Side-chain changes in a nanobody against a DUF302 domain-containing protein

The target was a DUF302 domain-containing protein from Pseudomonadota, possibly one domain of it: MVNGVAKHRSHHPAKETADRLAASVSQHGQTLLARIDHSAAAKKAGLELRPTEVLFFGNPNVGTLLMQQSQEIGLELPLRVLVWEDEQGVAWVAHLDLDWLVSQYGIASAVQPTLDKMSAMLKAVLEEATGEQCL

The starting binder was a nanobody (VHH): QVQLQESGGGLVQAGGSLRLSCAASGRTFSDYAMGWFRQAPGKEREFVAAISATGTYTNYADSVKGRFTISRDNAKNTVYLQMNSLKPEDTAVYYCAARKVFSSDYNKLYWGQGTQVTVSS

Modelled complex:
């Protein structure tokens, strides 16, 4: 369940992290397809949830190449990034590890050049969203 | 996994300069945030400097700001620490460290073997 999840701390508040992520996605050749604010939805339902958002983004020129090897990987596309604030007020991002994901569908060797490009894009977008990345 | 090897340490007079290098072996060096730590005898290992995987962001310990500069050359799989205006209190073993960013292995730090820097007065 937690296997395959990459998780990283943000130096910015959760809302700002999500806003930066949305802006960076567009600058890296991706389309922001959905931005779901779980805490806003919880508030409308009369419930409490610390800031929690998920952003869905993709590029069909890339996602199609994966699905041509396994249509079933489409269950996990487009890519998404979760952004939230924990009980200590620390902001986090999480997403599936792309190498792990394609290996689960048995297509890693067939899509390696595409996977390398997706990984480079995702790393850049996440670093811009979370700010300074120290050890 | 990534393997790290430091070089460039040595003996230098106070006020002098040294440049440390850390060569990384293995694939995907550009997936790693890199940094330098140091440890003086009888003390805990302490943070010195870090640089993001893309090289866009750097961070320094207060004790070295303005004197030390971290940089990276992803084509050569190498990270550098330029140390200027060295003081005797900079004397330590300097360790290169790496962390694979935005992967499921994000909790693991990889360490080099260390290189000795000795600053004499």

The site comprised a helical surface including target D116, K123 and E127, strand residues such as H8 and H95, the segment around D97 and W100, and the tail from G131 to L135. Numbering runs sequentially along each chain, without an antibody scheme. All structures and outcomes here were computed, and none was tested experimentally. The starting nanobody could not be placed reliably on the target.

1. G35→Y/S103→D, in CDR1 and CDR3, was computed to be unfavorable relative to the start. The changes added an aromatic ring and a negative charge, but neither design had a dependable pose, so contacts could not explain the result. The start remained the running best.

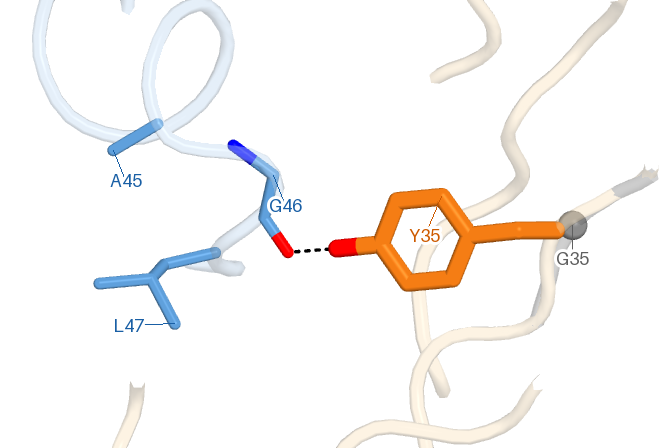
G35→Y with target A45, G46 and L47, the old binder laid onto the new pose, showing the old side chain in gray, the new in orange and target residues in blue. Each close-up shows one of several predicted models, with close polar atoms joined by dashes; the text counts only contacts that most of the models share.

2. Y57→S/F102→V, in CDR2 and CDR3, was predicted to bind worse. Two aromatic side chains gave way to smaller ones, and the placement stayed uncertain. Neither change could be blamed individually, and both were dropped.

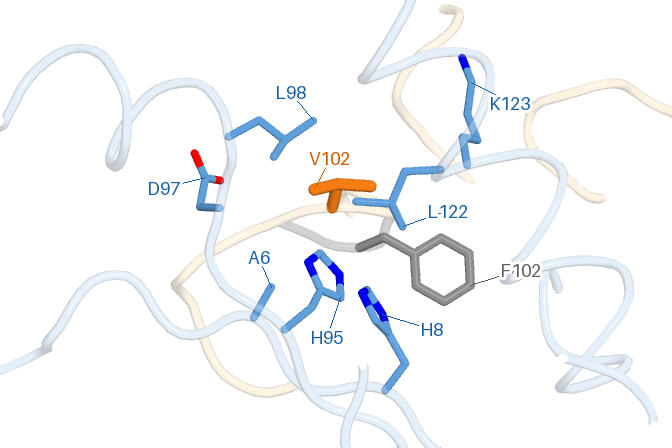
F102→V with target residues including H8, H95, D97 and K123.

3. For G35→K, the predicted effect was negative. A long, cationic side chain at this CDR1 position left the binding mode unresolved, with no reliable contacts to interpret. Glycine was retained.

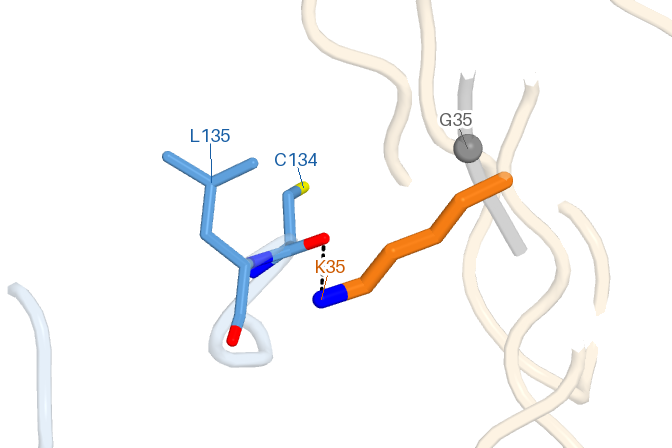
G35→K with target C134 and L135.

4. With A50→M in CDR2, the modelled interface improved. A defined pose emerged where there had been none, with binder M50 resting against target Q133 and L135. Methionine is flexible and nonpolar, and it probably reached a part of the tail that alanine was too short to cover. This design became the running best.

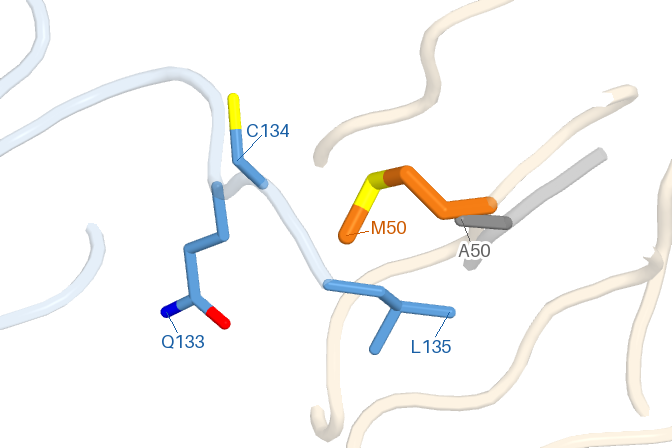
A50→M with target Q133, C134 and L135.

5. Y57→R in CDR2 was computed to be strongly unfavorable. The tyrosine had lain against target E127 and G131, whereas the arginine design had no trustworthy placement. Although a positive charge might seem suited to a neighboring glutamate, the flat ring apparently served this surface better. Tyrosine stayed.

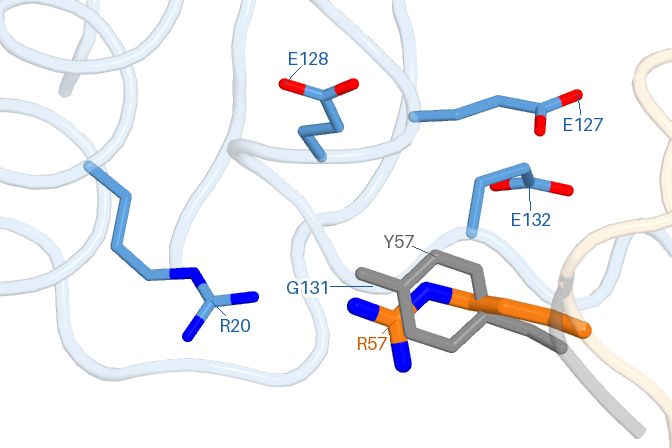
Y57→R with target R20, E127, E128, G131 and E132.

6. D31→V/S104→L, in CDR1 and CDR3, was predicted to bind much better. Binder D31 had formed a salt bridge with target K123; valine instead fitted against S119, A120 and K123 of that helix. Binder L104 gave up the serine's side-chain hydrogen bond to target D97, kept the backbone one, and packed against target G4, D97 and W100. Elsewhere, binder R27 gained a salt bridge to target D116, binder T54 met target A124, and the backbone of binder V101 bonded to target K123, while binder Y106 left target M1 and K7. Burying nonpolar surface plausibly outweighed the lost polar interactions, though neither change was tried alone. Both joined M50 in the running best.

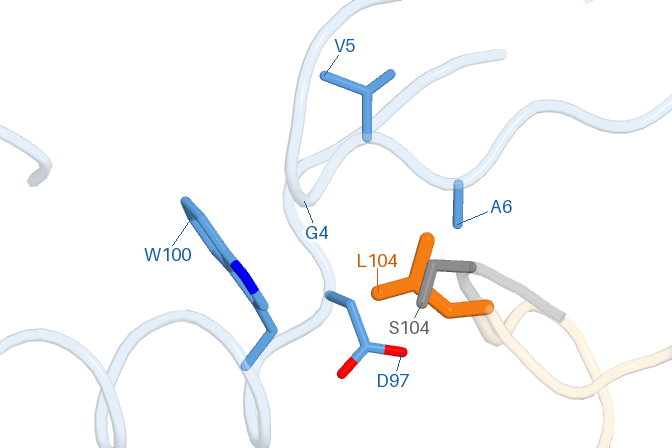
S104→L with target G4, V5, A6, D97 and W100.

7. With F102→P in CDR3, the modelled interface deteriorated sharply. The phenylalanine had sat among target H8, K123, L126, E127 and E132, its backbone hydrogen-bonded to target H95 and K123. Proline contacted target A6, K7, H95 and L126 but made neither bond. Some new contacts formed nearby, yet binder V31 lost target A120 and K123, and binder K100 lost its salt bridge to target D99. Proline lacks both an aromatic ring and a backbone NH, and it likely distorted the loop. The change was discarded.

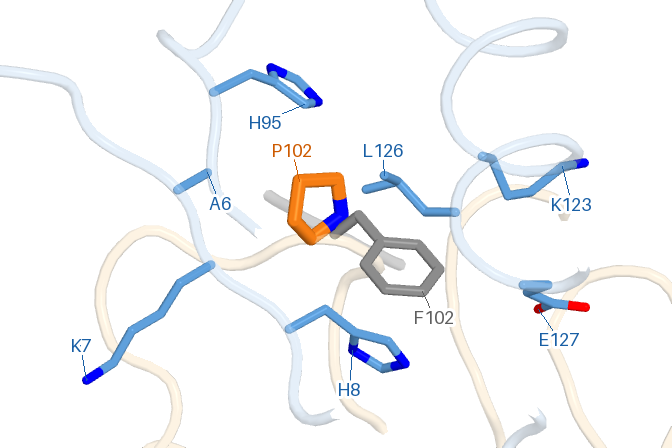
F102→P with target residues including A6, K7, H8, H95 and L126.

8. The predicted effect of A33→N in CDR1 was strongly negative. Alanine had packed against target C134. Asparagine instead hydrogen-bonded to target E132 and the backbone of C134, while binder V31 lost contact with target A120. The new bonds may not have repaid the cost of stripping water from an amide and fitting it into a methyl-sized space. Alanine was kept.

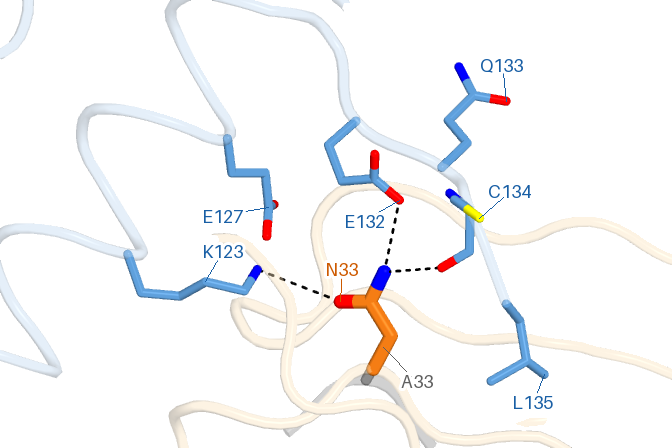
A33→N with target residues including E132, Q133 and C134.

9. S52→W in CDR2 was predicted to bind far worse. Serine had made a hydrogen bond to target E127, and with tryptophan the nanobody could no longer be positioned reliably. The bulky indole probably crowded a close approach that suited a small hydroxyl. The running best stood.

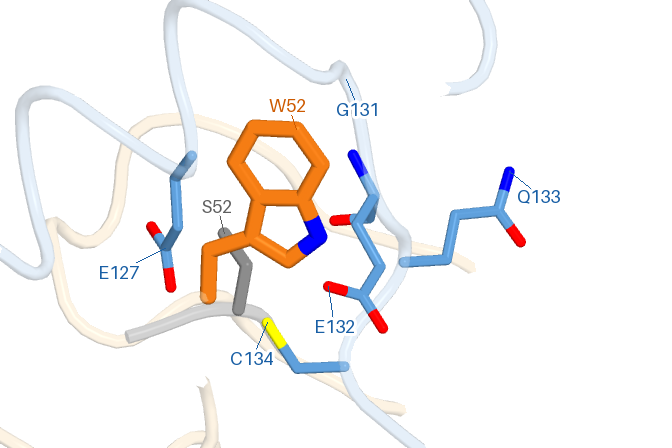
S52→W with target E127 and G131 through C134.

10. Y57→S/R99→L, in CDR2 and CDR3, was computed to be highly unfavorable. Binder Y57 had covered target E127, G131 and Q133, and binder R99 had leaned on target L135. No dependable pose survived, perhaps because both shortened side chains had supported the tail. Their separate effects were unknown, and neither change was kept.

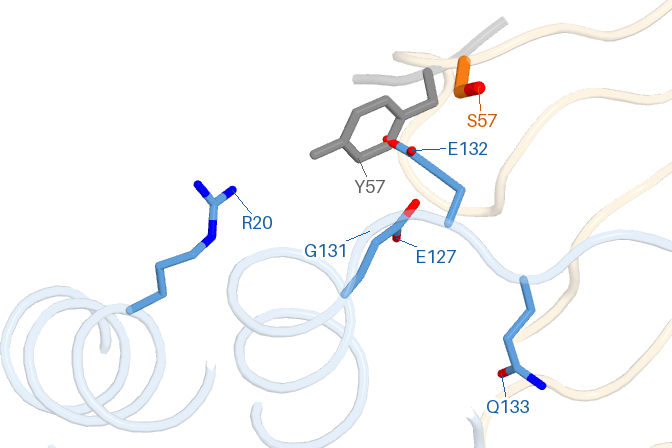
Y57→S with target R20, E127, G131, E132 and Q133.

11. With R27→Y/A53→H, in CDR1 and CDR2, the modelled interface deteriorated greatly. Binder R27 had touched target Q112 and paired with target D116, while the backbone of binder A53 had bonded to target E127. The new design's placement was uncertain. Loss of the charge, added bulk beside the glutamate, or both could have been responsible, and the pair was set aside.

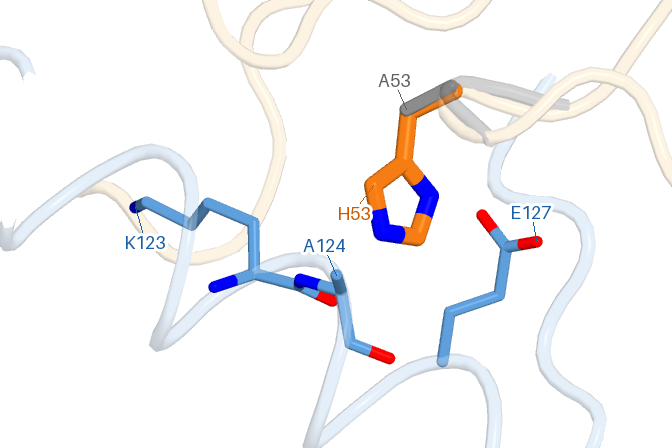
A53→H with target K123, A124 and E127, the variant laid onto the earlier design's pose.

12. S103→A/Y106→F, both in CDR3, had a negative predicted effect. Each change removed a hydroxyl. Binder S103 had made a backbone hydrogen bond to target H8, whereas alanine only grazed target A6, D97 and K123. Binder F106 kept the tyrosine's contact with target H8, and binder L104 gained one with target A6. A small loop shift that broke the bond might explain the result, but the changes were not separated. Neither was carried forward.

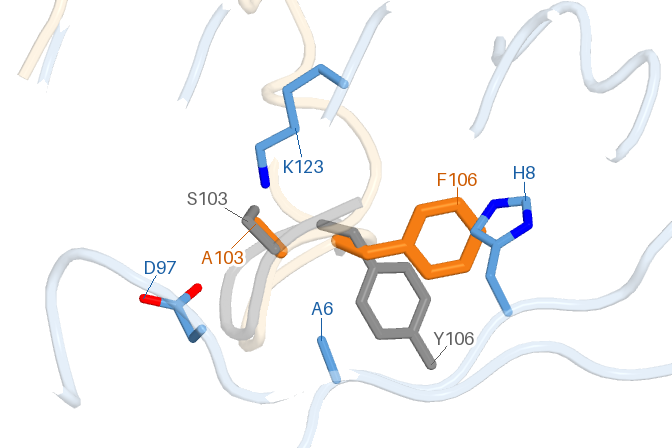
S103→A/Y106→F with target A6, H8, D97 and K123.

13. A53→K/Y57→H, both in CDR2, was predicted to bind much worse. Binder A53 had bonded to target E127 through its backbone, and binder Y57 had spanned that glutamate and the tail; their replacements could not be placed with confidence. As in design 5, a cation near target E127 brought no evident benefit, although the histidine may have shared the blame. The running best was unchanged.

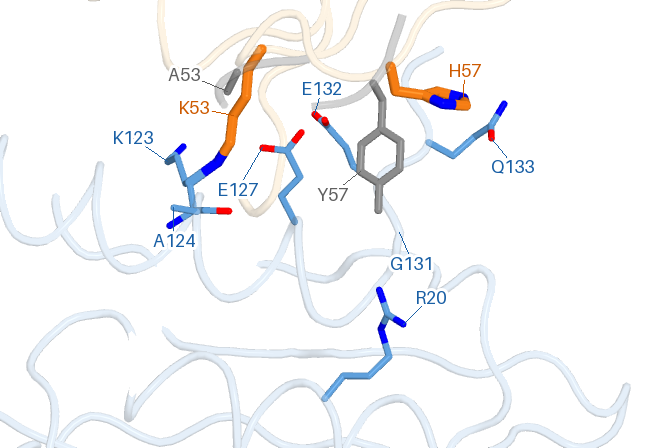
A53→K/Y57→H with target residues including A124, E127, G131 and Q133.

14. For G35→F/F102→L, in CDR1 and CDR3, the predicted effect was strongly negative. Binder G35 had only brushed target L135, while binder F102 had lodged between the target's strands and helix. Afterwards the pose was unresolved. A ring at position 35 may have crowded the tail, or leucine may have filled the phenylalanine's space poorly. Both changes were dropped.

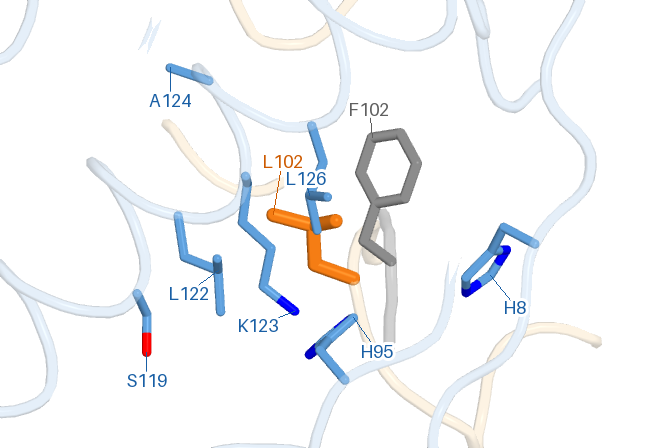
F102→L with target residues including H8, H95, K123 and L126, the variant laid onto the earlier design's pose.

15. T28→N in CDR1 was computed to be favorable. Threonine had scarcely reached target D116, whereas asparagine packed against it and hydrogen-bonded to its backbone. The longer reach of the amide seemingly compensated for the loss of a backbone hydrogen bond from binder F102 to target K123. N28 entered the running best.

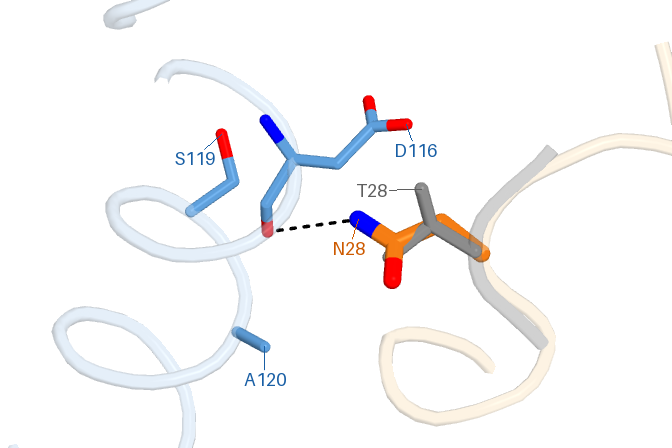
T28→N with target D116, S119 and A120.

16. V101→I in CDR3 was computed to be essentially neutral. Like valine, isoleucine lay against target K123 and bonded to it through the binder backbone, but the contact with target C134 disappeared. The extra carbon offered no apparent advantage, and valine was retained.

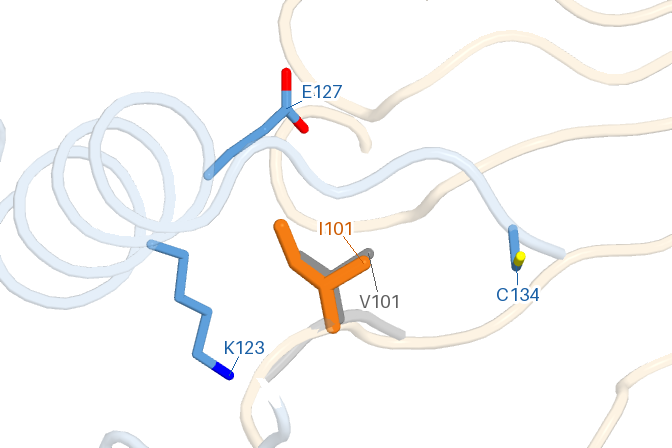
V101→I with target K123, E127 and C134.

The best design overall was design 15, which carried T28→N/D31→V/A50→M/S104→L, had a confidently modelled interface and was predicted to bind far better than the start: QVQLQESGGGLVQAGGSLRLSCAASGRNFSVYAMGWFRQAPGKEREFVAMISATGTYTNYADSVKGRFTISRDNAKNTVYLQMNSLKPEDTAVYYCAARKVFSLDYNKLYWGQGTQVTVSS

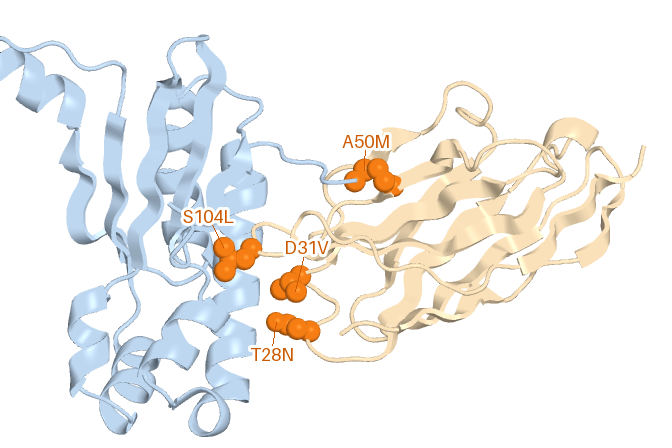
The whole final complex, with the target in pale blue, the binder in pale orange and the side chains that differ from the start as orange spheres.

For this target, the predictions favored nonpolar side chains on several patches. Binder M50 covered the target's tail, supported by binder A33, F37 and R99. Binder V31 lay on the helix at target S119, A120 and K123, and binder L104 lay beside target W100, although these two were favored only as a pair. Aromatic residues were preferred at binder positions 57 and 102, since every design that replaced either fared worse.

The favored polar contacts were closely fitted. Binder R27 and N28 engaged target D116, binder K100 paired with target D99, and the small CDR2 residues S52, A53 and T54 hydrogen-bonded to target E127. The CDR3 backbone bonded to target H95, D97 and K123. The predictions argued against bulk at binder position 52, asparagine at 33, arginine at 57 and proline at 102. They also disfavored larger residues at 35 and 53, though that evidence came mostly from paired changes. An added hydrogen bond or an apparently complementary charge was not enough by itself to improve predicted binding.